Interviewer: The target is a hemerythrin-like domain-containing protein from Sphaerotilaceae.

Target sequence: MRTHVLPQTDFRADLMARDEVVALLVDDHQRAQHAFHQFDRLWAIGDHESCEALVRRTCALLTVHATLEEELFYPAVRKCPEIGAIERRLINEAEIEHLVVRILMSQLRRMRSDDTQFAPLVGVLGRYVTHHAQDVEQGILPRLTHASSVDWRGLSSALRRRRDELDRQWRDELSLESREYERQQDA

Starting binder sequence: MTEEQIDKVILYLKQALLRIQMALDAAREKAEEDPELAKGYIDLALKQAKNIIENPDENIEEVLS

Predicted structure:
Amino acid sequence: MRTHVLPQTDFRADLMARDEVVALLVDDHQRAQHAFHQFDRLWAIGDHESCEALVRRTCALLTVHATLEEELFYPAVRKCPEIGAIERRLINEAEIEHLVVRILMSQLRRMRSDDTQFAPLVGVLGRYVTHHAQDVEQGILPRLTHASSVDWRGLSSALRRRRDELDRQWRDELSLESREYERQQDA
Amino acid sequence: MTEEQIDKVILYLKQALLRIQMALDAAREKAEEDPELAKGYIDLALKQAKNIIENPDENIEEVLS
Repeated sequence: MRTHVLPQTDFRADLMARDEVVALLVDDHQRAQHAFHQFDRLWAIGDHESCEALVRRTCALLTVHATLEEELFYPAVRKCPEIGAIERRLINEAEIEHLVVRILMSQLRRMRSDDTQFAPLVGVLGRYVTHHAQDVEQGILPRLTHASSVDWRGLSSALRRRRDELDRQWRDELSLESREYERQQDA
Repeated sequence: MTEEQIDKVILYLKQALLRIQMALDAAREKAEEDPELAKGYIDLALKQAKNIIENPDENIEEVLS
């Protein structure tokens, strides 16, 4: 009879899953920051149509990212008994930052690029997203080194599944917009 | 209000001031090379400040809920 496998493989799998969660969040932050640099270049050359399209895509990215953190990541960290008041304050601050980001995006959704506040609002959003990314990456993420009670493998799997679902919803939204555009063309 | 609720309101007000500071910093950076954009940042900072002064309950209620 074979004996069962010793639990040392669980430790490595947990570290890999934690690294996957961290990479997913950091990659989203980097994609958003790259988009704001792209905006600056497009704005400087006067390509306002590309600016509007980029803002819509960037807001979709930020919405999906914030939803993953709010629904899955922050609750998992809050349940971890190894975290204390400092970590809870950092998470509270990050959630307030999400509220601010959502307010800024809501204002942008109602603007065209000929509004004199369009480029300034994008600029403030970009600065603010960078601030939020720094708070998460330099404040929250390093403190998770000792968060051994988090089910990192379950969290990594849930984040990937939820992202796929949200991305499908976003693609469905684009499909609806394309059909509306085609209806206007036929009229 | 609980201590947690007070802390959240303080954090929200800090973030509101940070947004205004970011807009004013950007205005200062653009003042010589793009005065129209710099004026846009100033107008945004003023609009943000006015919104907080005149409509605090809507944003604070969301923070506390």

Designer: Every structure and effect here is computed by prediction, not measured.

Interviewer: The first candidate is Asp25Trp, in the binder's first helix, where the aspartate only grazes the target's Arg127. Would it outcompete the starting sequence?

Designer: No, it is predicted to lose by a wide margin. The tryptophan finds no lasting contact with the target, so it probably adds a bulky, exposed ring with nothing to bury it against.

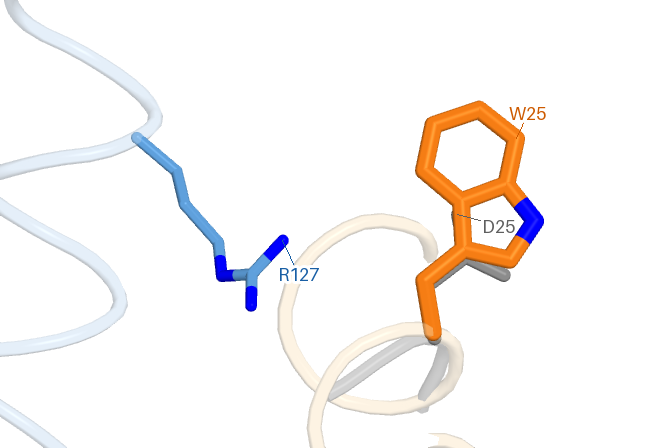
Asp25Trp beside the target's Arg127, with the old side chain gray, the new one orange and target residues blue. Here and below, any dashes link polar atoms that lie close in one sampled model; only those that persist from model to model count as bonds in the text.

Interviewer: In the same helix, Leu18 rests against the target's His131. Is binding up, down or flat after Leu18Asn?

Designer: Down, in the prediction. Asparagine merely brushes Tyr128 and His131. A polar amide likely covers the histidine ring less well than leucine does.

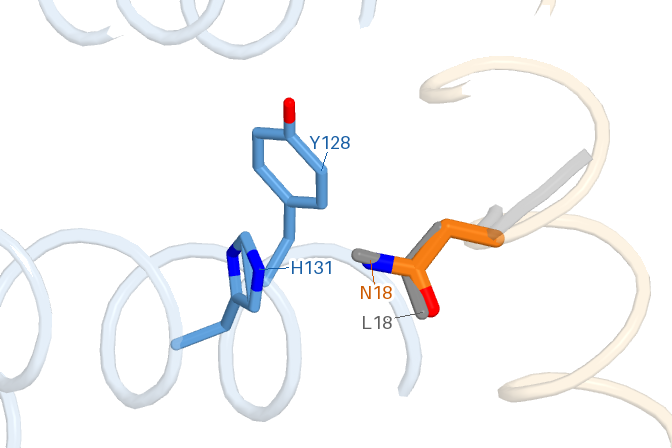
Leu18Asn with the target's Tyr128 and His131.

Interviewer: Tyr41, in the binder's second helix, lies over the target's Pro120, Gly123 and Val124. Would Tyr41Phe be worth keeping?

Designer: No, predicted binding declines. Phenylalanine covers the same residues, so its contacts don't explain the loss. The hydroxyl seems to matter, though it has no evident hydrogen-bond partner on the target.

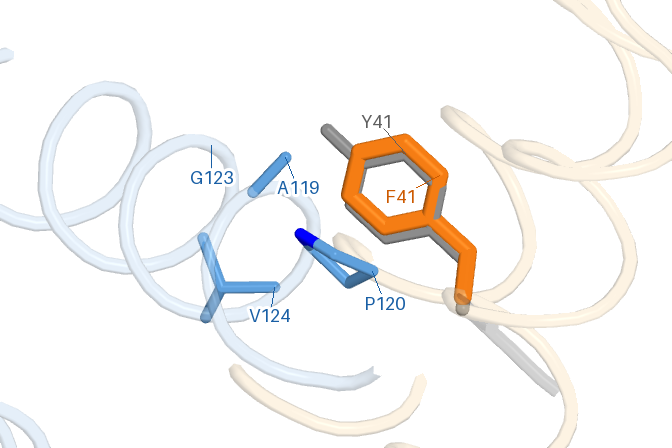
Tyr41Phe with the target's Ala119, Pro120, Gly123 and Val124.

Interviewer: Ala23, in the first helix, just reaches the target's Val124. Would Ala23Phe beat the parent sequence?

Designer: No, it is expected to lose badly, and the model cannot place the binder reliably. There is probably too little room for a ring so close to the target's helix.

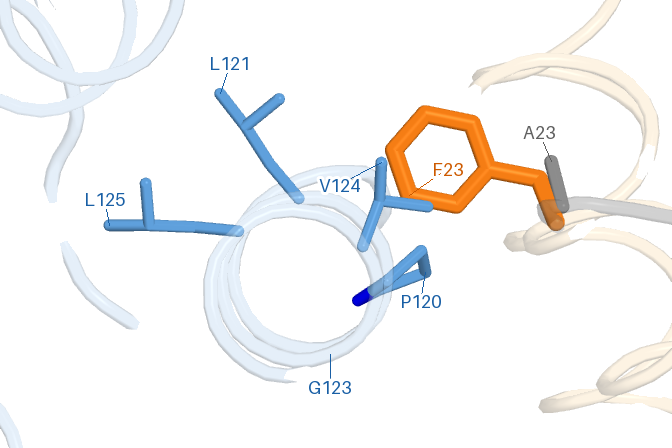
Ala23Phe laid onto the parent's pose, with the target's Pro120, Leu121, Gly123, Val124 and Leu125.

Interviewer: Tyr12, also in the first helix, contacts the target's Ile96 and Leu99. Which way does binding go after Tyr12Phe?

Designer: Up, by the prediction, and this candidate becomes the parent sequence. Phenylalanine keeps those neighbors and adds Val100 and Ile103. The patch is all hydrocarbon, so a ring without a hydroxyl likely settles into it more easily.

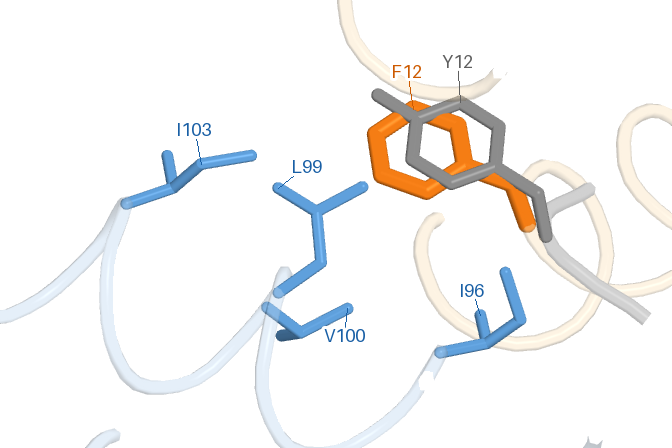
Tyr12Phe with the target's Ile96, Leu99, Val100 and Ile103.

Interviewer: Leu44, in the second helix, sits against the target's Gln117, Pro120, Leu121 and Val124. Is Leu44Met worth adopting?

Designer: No, modelled binding weakens. Methionine keeps the hydrophobic neighbors but loses Gln117. Branched leucine may fill this spot better than a slender, flexible chain.

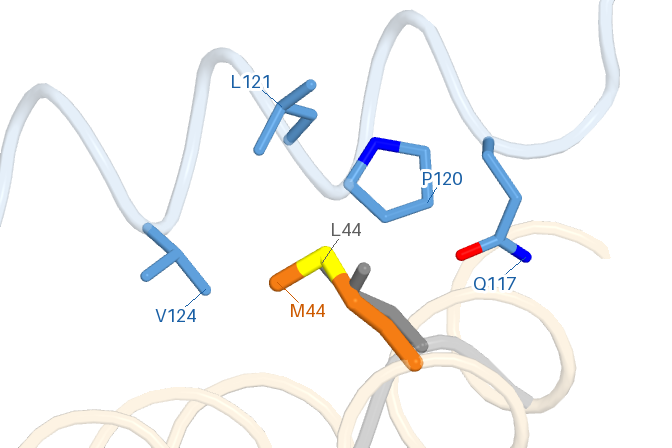
Leu44Met with the target's Gln117, Pro120, Leu121 and Val124.

Interviewer: In the parent's first helix, Gln15 leans on the target's Tyr128 and hydrogen bonds to it. Would Gln15His outcompete the parent?

Designer: Yes, it is predicted to, so His15 joins Phe12 in the parent sequence. Histidine hydrogen bonds to both Glu93 and Tyr128 and also touches Glu97, while the binder's Lys14 regains a salt bridge to Glu93. A compact ring with two nitrogens seems well shaped to link the target's two helices here.

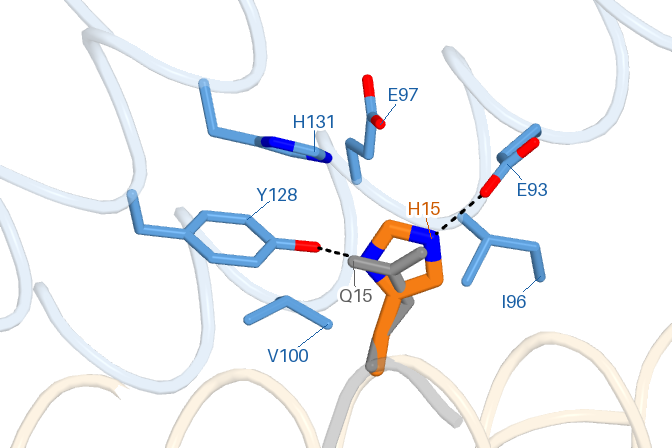
Gln15His with the target's Glu93, Ile96, Glu97, Val100, Tyr128 and His131.

Interviewer: With that histidine spanning Glu93 and Tyr128, is binding up, down or flat after His15Tyr?

Designer: Sharply down, the model suggests. Tyrosine hydrogen bonds to Glu97 and still touches Tyr128, but both of histidine's hydrogen bonds go, as does the Lys14 salt bridge. The longer side chain probably overshoots the original partners. His15 stays.

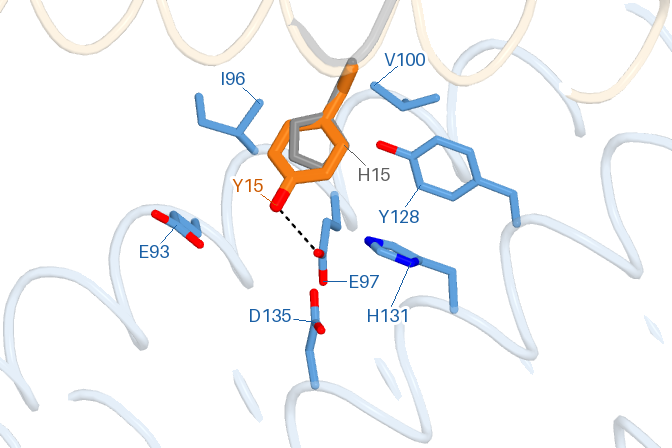
His15Tyr with the target's Glu93, Ile96, Glu97, Val100, Tyr128, His131 and Asp135.

Interviewer: Asp43, in the second helix, makes glancing contact with the target's Gln117. Would Asp43Asn be worth keeping?

Designer: Not especially; predicted binding hardly changes, so the aspartate remains. Asparagine is just as peripheral, which suggests the charge here matters little.

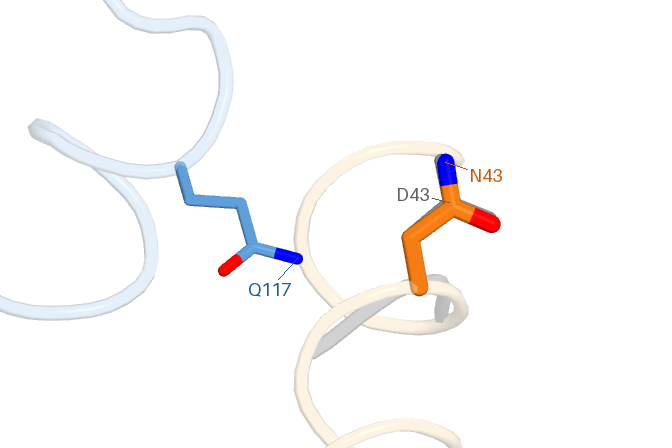
Asp43Asn with the target's Gln117.

Interviewer: The parent's Phe12 nestles among the target's Leu99, Val100 and Ile103. Would Phe12His come out ahead?

Designer: No, it is expected to fall behind. Histidine leaves those residues and only skims Ile96. Together with the tyrosine comparison, this suggests that the patch prefers a nonpolar ring.

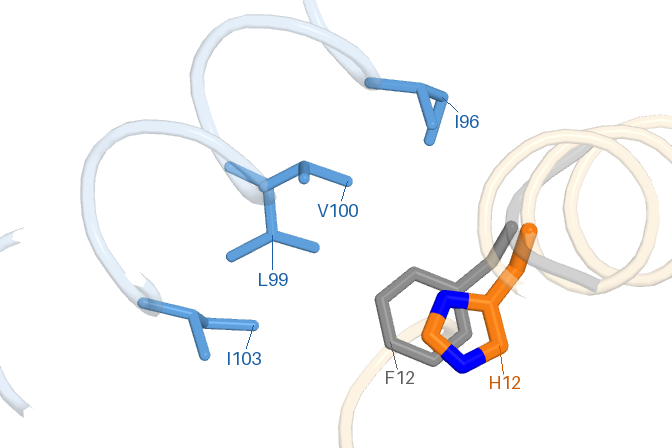
Phe12His with the target's Ile96, Leu99, Val100 and Ile103.

Interviewer: Back to Tyr41, over the target's Pro120, Gly123 and Val124. Up, down or flat after Tyr41Leu?

Designer: Far down in the prediction, with no dependable placement of the binder. Glycine has no side chain, so Gly123 likely leaves a shallow surface that a flat ring covers better than leucine can.

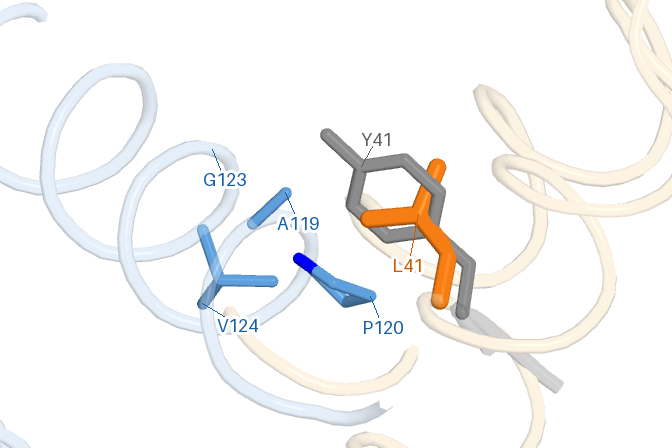
Tyr41Leu laid onto the parent's pose, with the target's Ala119, Pro120, Gly123 and Val124.

Interviewer: His15 hydrogen bonds to the target's Glu93 and Tyr128 and touches Glu97. Is His15Lys worth adopting?

Designer: No, computed binding declines, even though lysine forms salt bridges with Glu93, Glu97 and Asp135, plus a backbone hydrogen bond with Tyr128. The binder's Lys14 loses its bridge to Glu93, perhaps through competition. Ordering and dehydrating a flexible, charged chain may cost more than the new pairings return.

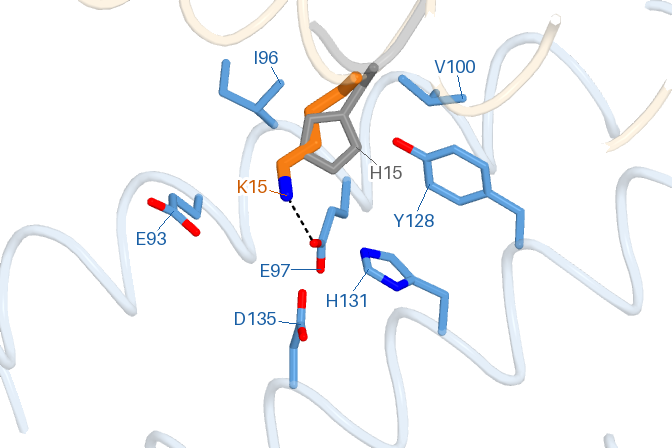
His15Lys with the target's Glu93, Ile96, Glu97, Val100, Tyr128, His131 and Asp135.

Interviewer: Tyr41 still covers the target's Pro120, Gly123 and Val124. Would Tyr41Ile outcompete the parent?

Designer: No, it is predicted to lose heavily, again without a trustworthy docked structure. Both aliphatic replacements fare worse than phenylalanine did against its parent, so hydrophobicity alone seems insufficient. The ring's shape probably matters most, with the hydroxyl adding something.

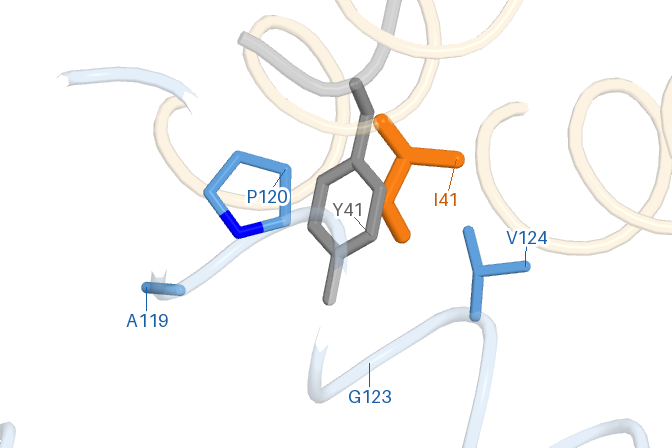
Tyr41Ile laid onto the parent's pose, with the target's Ala119, Pro120, Gly123 and Val124.

Interviewer: Arg19, in the first helix, lies along the target's Val100, Leu104 and Tyr128. Where does binding go after Arg19Val?

Designer: It is predicted to stay about flat, and the parent keeps arginine. Valine retains Leu104 and Tyr128 but loses Val100. Elsewhere, the binder's Gln48 gains a hydrogen bond to the target's Gln107, while Tyr41 slips off Gly123. Arginine may contribute mainly through its hydrocarbon stem, or these shifts may cancel out.

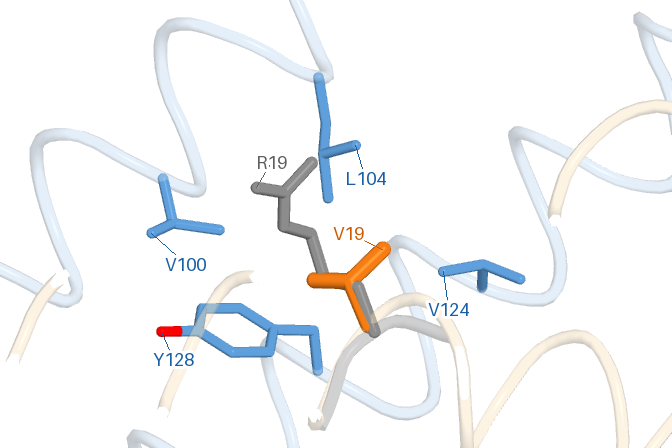
Arg19Val with the target's Val100, Leu104, Val124 and Tyr128.

Interviewer: Leu11, in the same helix, contacts the target's Glu93 and Ile96. Would Leu11Tyr be worth keeping?

Designer: Not especially; expected binding is much the same, so leucine stays. Tyrosine keeps both neighbors and hydrogen bonds to Glu97, and the binder's Glu4 and Lys8 reach the target's Asn92. But Lys14 and His15 both let go of Glu93, so the gains and losses probably balance.

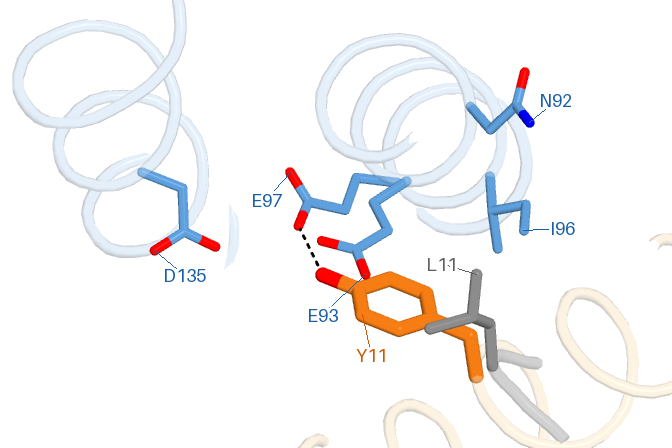
Leu11Tyr with the target's Asn92, Glu93, Ile96, Glu97 and Asp135.

Interviewer: Which design is best overall?

Designer: Tyr12Phe/Gln15His, which is predicted to bind better than the starting design and has a confidently modelled interface.

Final binder sequence: MTEEQIDKVILFLKHALLRIQMALDAAREKAEEDPELAKGYIDLALKQAKNIIENPDENIEEVLS

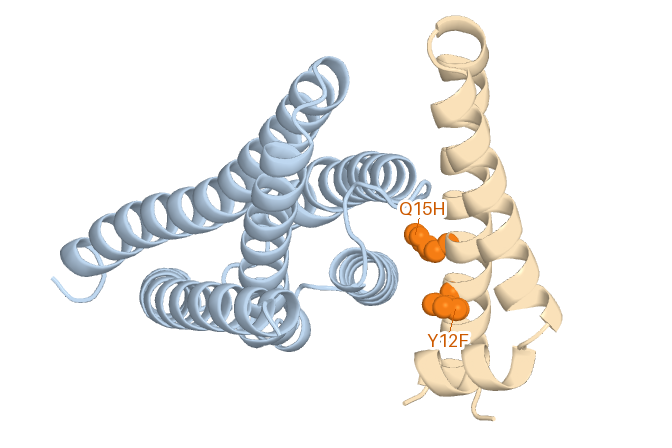
The whole final complex, with the target pale blue, the binder pale orange and the Tyr12Phe/Gln15His side chains as orange spheres.

Interviewer: What does this target want from a binder?

Designer: The predictions favor close-fitting side chains along two target helices. Binder position 12 wants a nonpolar ring against Leu99, Val100 and Ile103. Position 15 does best with histidine, linking Glu93 and Tyr128. Position 41 wants tyrosine over Pro120, Gly123 and Val124, with leucine beside it at 44 and another leucine at 18 against His131. Met22 and the salt bridges from Lys14 to Glu93 and Glu29 to Arg127 also belong to the modelled interface, though none is substituted directly. Positions 11, 19 and 43 tolerate the substitutions tried.

The predictions argue against bulky rings at 23 and 25, polar side chains at 12 and 18, aliphatic ones at 41, and tyrosine or lysine at 15. Fit appears to count for more here than added size or extra salt bridges.